The target is a YdhG-like domain-containing protein from the Bacteroidota/Chlorobiota group.

Target sequence: MAGLATKETERSVQDYIASLENNSKQADSQEILKLMKEVTGYEPKVWGNDKVPNFLIGFGKYKYHRKGSKEEFEWFNVGFAPRKSKLTVYLTFDINEEKKLLDKLGKCKWGKGCLYINKLSDINLPVLKQLVVKSKNAKWH

Starting minibinder: FFPFTDEELLQHEVEGDLISDDESSESKIRKIIEEEFAKVFGRKGLKIIYSFLESFIEKYKDDPDPSIAEKAKRMKEFVEELLQ

In silico complex, binder last:
């Protein structure tokens, strides 16, 4: 199985955002970038790998081991991925733990560790900020 | 706590497109399944996305928007064709 881990790259965050074809997506990306940088205190980095060209923007870094493996991996504490159809927010805890915040978050859907957002104007930004705070802190375990 | 494998990251891309009301979302999903799951991860990758689609359909079967589950059913049929 060729499950290569996504890692930090040297790609410029601003060049990546500028490469997005959708101006509205660029603007939303700049806004969430500012929010996450402000909340976390980390500099953003572009994450990806050579085999699967799905880049993400991540804040922070921690090391972990997959169950049953001695191999060391890295991941970010919180991040997002601007996509053509969605802006995906990656969190590092089970989002269903925060049902009250989710009820106030606005128009989005979610998986266990992801928020799927059509546009940032649909979202209660103060509530998103609280989820980002939790994700920043959940990494330190 | 678990970070995502590359397969899980691709799966989240598919999930986001399944939920999306973008008219091009279905062609994007087909491309991901064919060019990533099939070509990069092979038959095992196709089985992973197939299993995910089954779970997704069950999760959304009673959603107020029936097109979400219906789109996923069409993608499952596409994966079945590739597994032939």
């Amino acid at each position: 199985m060729a499950g290569l881990a996504t890692k930090e790259t040297e790609r410029s965050v601003q060049d990546y955002i500028a490469s997005l074809e959708n101006n509205s997506k660029q603007a939303d990306s700049q806004e969430i970038l500012k929010l996450m940088k402000e909340v976390t205190g980390y500099e953003p980095k572009v994450w990806g790998n050579d085999k699967v060209p799905n880049f993400l923007i991540g804040f922070g870094k921690y090391k972990y081991h997959r169950k049953g493996s001695k191999e060391e991996f890295e991941w970010f504490n919180v991040g997002f991925a601007p996509r053509k159809s969605k802006l995906t927010v990656y969190l590092t805890f089970d989002i269903n733990e925060e049902k009250k915040l989710l009820d106030k978050l606005g128009k989005c859907k979610w998986g266990k560790g992801c928020l799927y957002i059509n546009k940032l104007s649909d979202i209660n930004l103060p509530v998103l900020k609280q989820l980002v705070v939790k994700s920043k802190n959940a990494k330190w375990h | 706590f678990f970070p995502f494998t590359d397969e899980e990251l691709l799966q989240h891309e598919v999930e986001g497109d399944l939920i999306s009301d973008d008219e091009s979302s279905e062609s994007k999903i087909r491309k991901i399944i064919e060019e990533e799951f099939a070509k990069v991860f092979g038959r095992k990758g196709l089985k992973i996305i197939y299993s995910f689609l089954e779970s997704f359909i069950e999760k959304y079967k009673d959603d107020p928007d029936p097109s979400i589950a219906e789109k996923a059913k069409r993608m499952k049929e596409f994966v079945e064709e590739l597994l032939q």

All structures and binding outcomes here are computed predictions of interface quality, untested by experiment.

## Trial 1: P3F+E36M

Here P3F+E36M is examined, and predicted binding is essentially unaffected. In the binder's second helix, E36 only grazes target K51, V52 and P53, whereas methionine settles against V52. Binder position 3 makes no lasting contact with either side chain. The added nonpolar contact brings no net benefit, so the starting design remains the current lead.

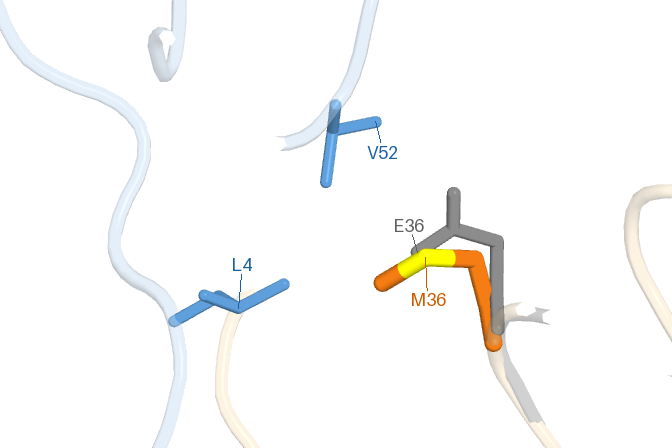
E36M near target L4 and V52, with the old binder laid onto the new pose, the old side chain gray, the new one orange and target residues blue. In every panel, a dashed line is a polar contact in that particular model; the text follows the consensus of the predictions, so the two can differ.

## Trial 2: D6M

The D6M variant, modelled with the target, appears to be a far weaker binder and is dropped. D6, in the binder's first helix, rests against target L4 and A5 and hydrogen-bonds to target T6 and N49. With methionine, the binder cannot be placed reliably, plausibly because a greasy side chain cannot replace those hydrogen bonds.

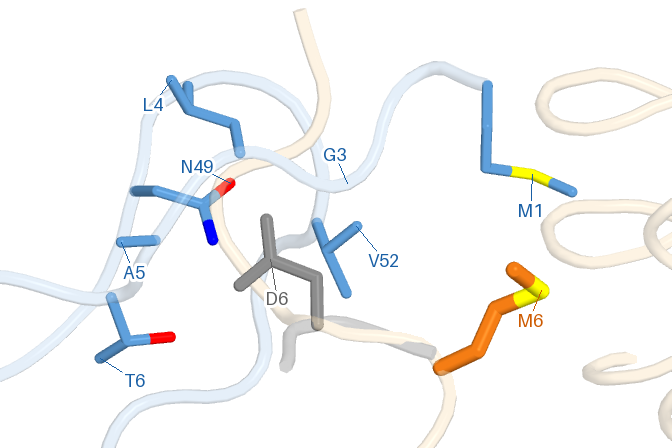
D6M laid onto the earlier pose, near target L4, A5, T6 and N49.

## Trial 3: L9A

The predicted effect of L9A on binding is strongly detrimental. In the current lead, L9 of helix 1 nestles against target T6, W75 and Y90. Alanine is probably too short to cover this largely aromatic patch, and the binding mode becomes uncertain. Leucine stays.

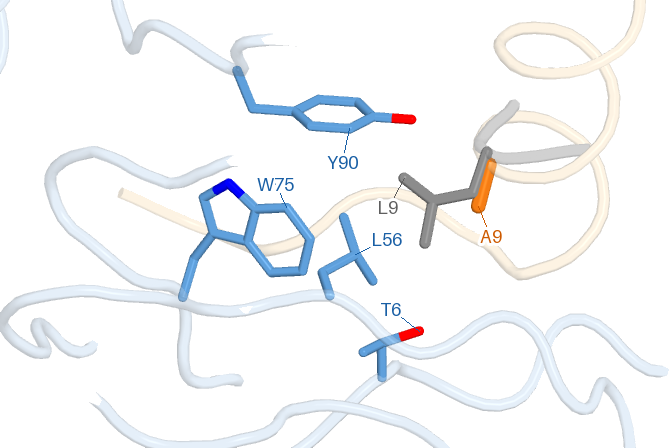
L9A laid onto the earlier pose, near target T6, L56, W75 and Y90.

## Trial 4: F4Y+E7S+G16D

What F4Y+E7S+G16D does to predicted binding is reduce it sharply, so none of it is kept. Binder F4, in the N-terminal loop, lies against target W75, Y90, G113 and C114, while E7 and G16 in helix 1 only skim the target. The variant has no dependable placement, and the loss cannot be assigned to any one replacement.

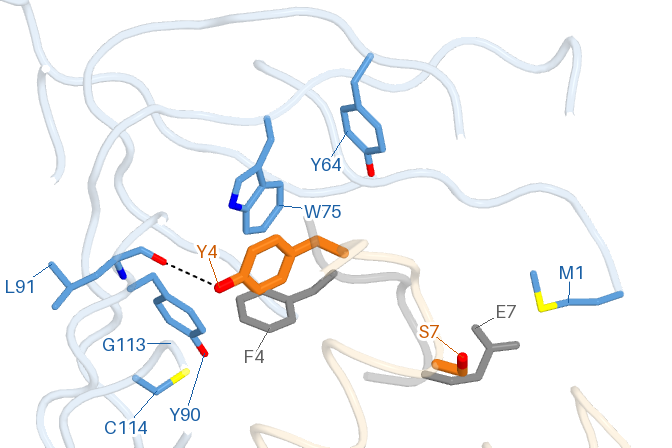
F4Y and E7S, with target residues including M1, W75, Y90 and C114.

## Trial 5: F1H+T5Y+D6I

For F1H+T5Y+D6I, we'd expect much weaker binding than the current lead's. Binder loop residues F1 and T5 have little contact to lose, but isoleucine removes the carboxylate that bonds to target T6 and N49. No clear binding mode emerges. That echoes D6M, though the other replacements may contribute.

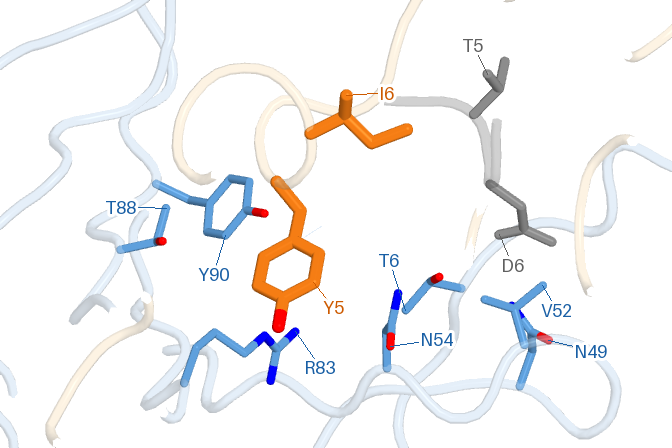
D6I and T5Y laid onto the earlier pose, near target T6, N49, V52 and Y90.

## Trial 6: E15M

Here the replacement is E15M, and it diminishes predicted binding. E15 in the binder's first helix both leans on target Y116 and hydrogen-bonds to it. Methionine offers similar length without the carboxylate, and the complex becomes uncertain, suggesting that the polar contact matters. Glutamate stays.

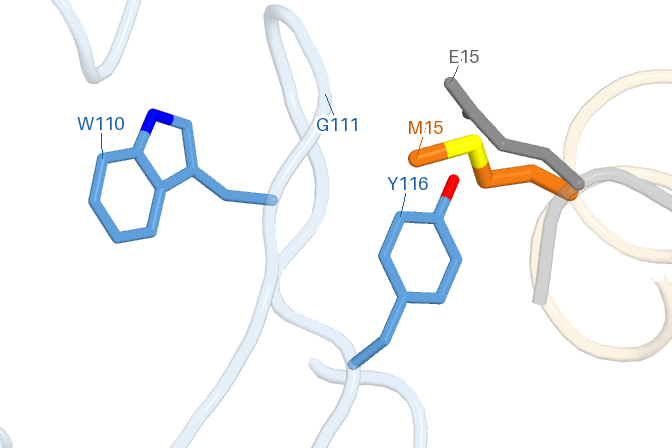
E15M beside target W110, G111 and Y116.

## Trial 7: F1L+E15L+F41W

Modelled in complex, F1L+E15L+F41W looks like a far weaker binder and is set aside. Leucine cannot reproduce E15's hydrogen bond to target Y116, and tryptophan enlarges the helix 2 residue that meets target V52. Binder F1 has no stable contact beforehand. Without a trustworthy structure for the variant, both lost bonding and crowding remain possible causes.

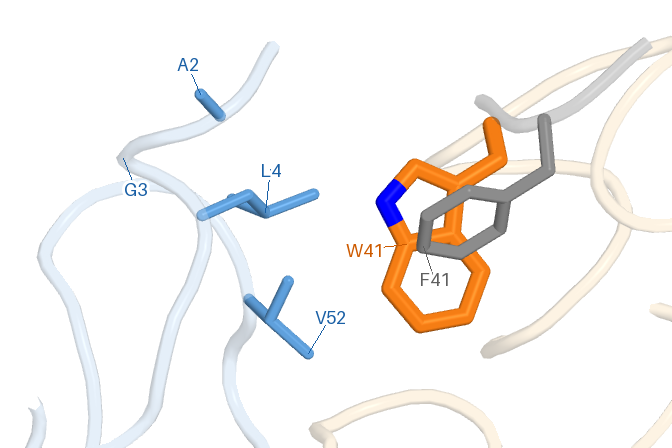
F41W near target A2, G3, L4 and V52.

## Trial 8: H12F

The effect of H12F on computed binding is neutral, leaving the current lead in place. H12 in helix 1 touches target C114 and hydrogen-bonds to Y116; phenylalanine keeps the C114 contact and trades the bond for contact with target K112. The binder also shifts, separating its F4 from target W75 and loosening its D6 from target A5 and T6. Gains and losses may cancel.

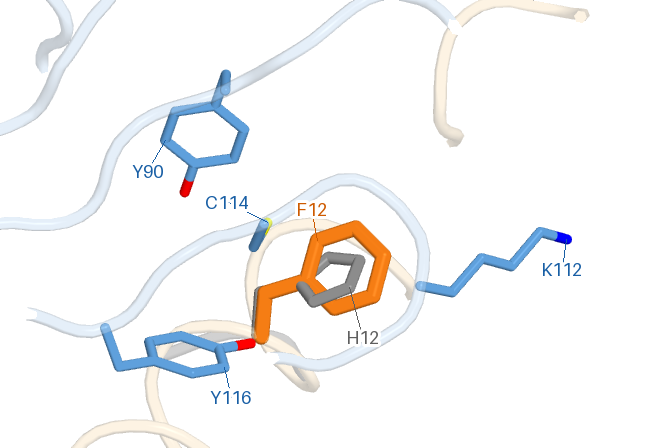
H12F among target Y90, K112, C114 and Y116.

## Trial 9: F4H+K28L

Relative to the current lead, F4H+K28L improves predicted binding, and both replacements carry forward. Histidine retains only target W75 among phenylalanine's partners, while L28 in helix 2 sits against target K84, as lysine does. Elsewhere, binder E13 gains hydrogen bonds to target K86 and Y90, and binder S20 gains one to the backbone of target S85. Removing a positive charge beside K84 could help, but neither replacement is tested alone.

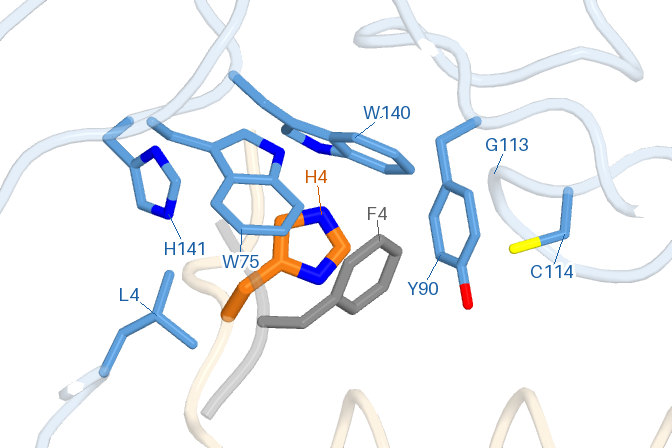
F4H, with target residues including W75, Y90, G113 and C114.

## Trial 10: I19L

For I19L, we'd expect stronger binding, and it becomes the current lead. Both side chains lie against target K109 and Y116 from the end of helix 1. The unchanged partners don't explain the gain, although leucine's different branching may fit better, and it generally suits helices.

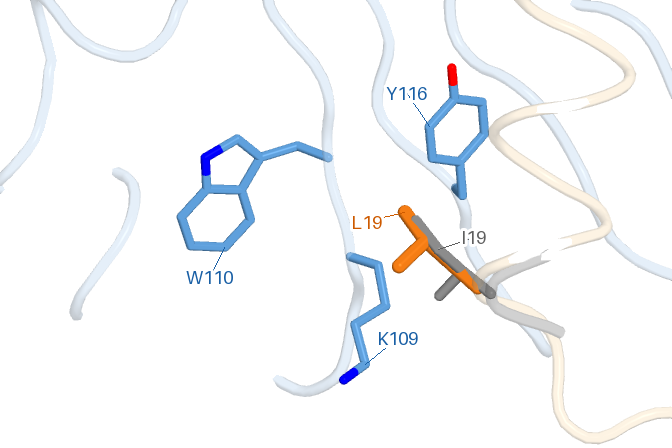
I19L beside target K109, W110 and Y116.

## Trial 11: D17T+L28K+E36F

Here D17T+L28K+E36F is examined; predicted binding falls, and the current lead stands. Threonine in helix 1 preserves D17's hydrogen bond to target S85 but loses its salt bridge to target K86, and binder E13 loses its bonds to K86 too. The restored K28 only brushes target K84 and S85, while F36 gains contact with target V52 and P53. Releasing K86 is a plausible cause, though the reversal at binder position 28 may also count.

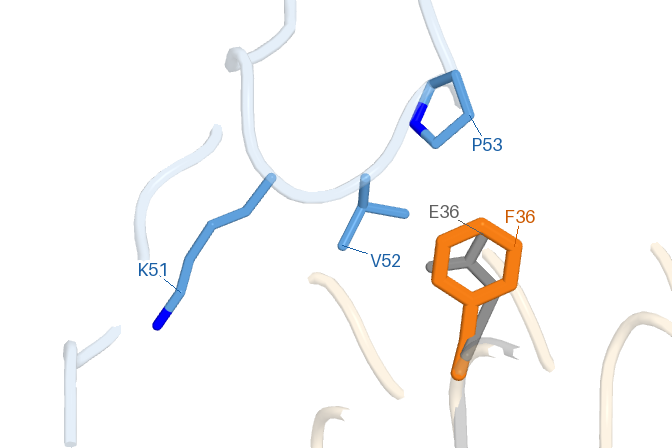
E36F beside target K51, V52 and P53.

## Trial 12: F2M+D6E

The modelled F2M+D6E variant seems no different as a binder and is not adopted. Binder loop position 2 keeps target W140 and exchanges Y64 for H141. Glutamate at position 6 still hydrogen-bonds to target T6 and now reaches the backbone of N49. Set beside the methionine and isoleucine variants, this suggests that the carboxylate matters more than exact length.

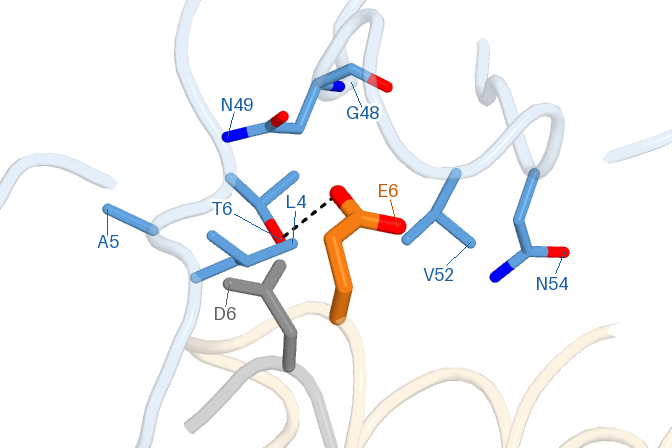
D6E, with target residues including L4, T6, N49 and V52.

## Trial 13: F1Q+E7F+D17L

The predicted effect of F1Q+E7F+D17L is severely detrimental, so it is discarded. In the current lead, F1 now contacts target D94 and K112 and shares a backbone hydrogen bond with T92, while binder E7 has no regular partner. Leucine cannot make D17's bonds to target S85 and K86. The variant's placement is unreliable, and any of the replacements could be responsible.

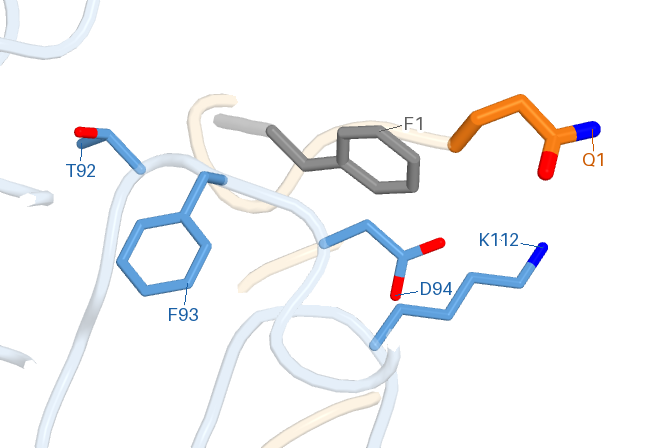
F1Q laid onto the earlier pose, near target T92, F93, D94 and K112.

## Trial 14: F2P+H4F+H12E

What F2P+H4F+H12E does to predicted binding is improve it, making this the current lead. Proline keeps F2's partners, target Y64 and W140, and adds Y62 and W75. Where H4 offers just a backbone hydrogen bond to target R66, phenylalanine lies against Y64, H65, R66 and F73, a different patch from the one it occupies in the starting design. Binder E12 retains target C114 and a backbone hydrogen bond to Y116, but loses Y90. Better seating of the loop on aromatic residues may explain the gain, though the credit belongs to the set.

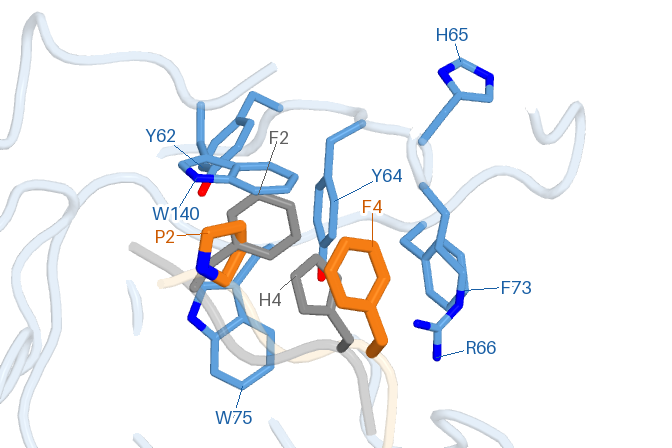
F2P and H4F among target Y62, Y64, H65, R66, F73, W75 and W140.

## Trial 15: G16A

For G16A, we'd expect far weaker binding than the current lead's, so glycine stays. G16 in helix 1 scarcely meets target K86 and Y116, while alanine presses against both. Some contacts appear elsewhere, but binder P2 loses target Y62 and Y64, and binder P3 loses target L4. Even a methyl group may be enough to nudge the helix and unsettle the loop.

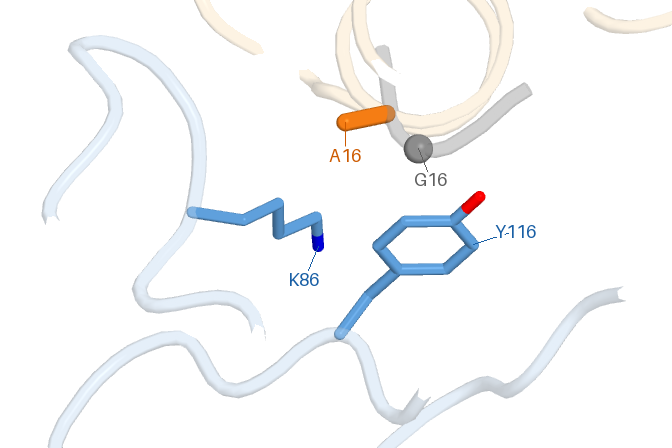
G16A beside target K86 and Y116.

## Trial 16: E7Y

Here E7Y is examined, and predicted binding is greatly diminished. E7 in helix 1 only brushes target A2 and G3, and tyrosine finds no lasting partner. Despite gains elsewhere, binder P2 and P3 both lose their hold on target Y64. The local contacts don't explain so large a drop, and the replacement is not kept.

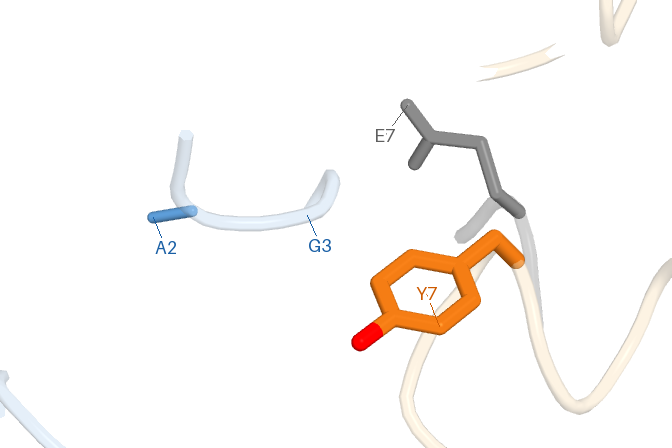
E7Y near target A2 and G3.

## The final design

The best design overall comes from trial 14. It differs from the start by F2P+H12E+I19L+K28L and ranks far above it, with a confidently predicted interface.

Final sequence: FPPFTDEELLQEEVEGDLLSDDESSESLIRKIIEEEFAKVFGRKGLKIIYSFLESFIEKYKDDPDPSIAEKAKRMKEFVEELLQ

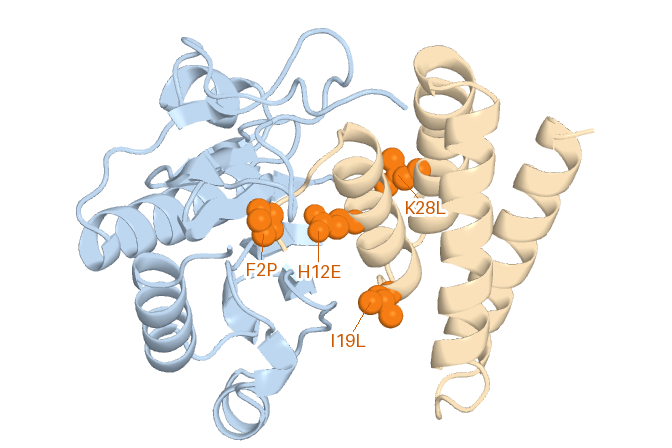
The final complex, with the target pale blue, the binder pale orange and side chains that differ from the start as orange spheres.

## What this target wants

The predictions favor a first helix that combines acidic side chains with well-fitted leucines. Binder position 6 wants aspartate or glutamate for target T6 and N49, and position 15 favors glutamate for target Y116. Binder E13 and D17 supply salt bridges to the target's basic R83 and K86 region. Leucine suits position 9, against target W75, and position 19, against target K109 and Y116, while position 16 is best left as glycine.

Around that helix, the favored design lays F1, P2, P3 and F4 across the target's aromatic surface and sets L28 against target K84, although the evidence for these comes from combined replacements. Binder position 12 appears comparatively tolerant.

The predictions argue against nonpolar replacements at binder positions 6 and 15, and less directly at 17. They also disfavor shrinking L9, enlarging G16 or putting tyrosine in place of E7, even though the last two positions make little direct contact.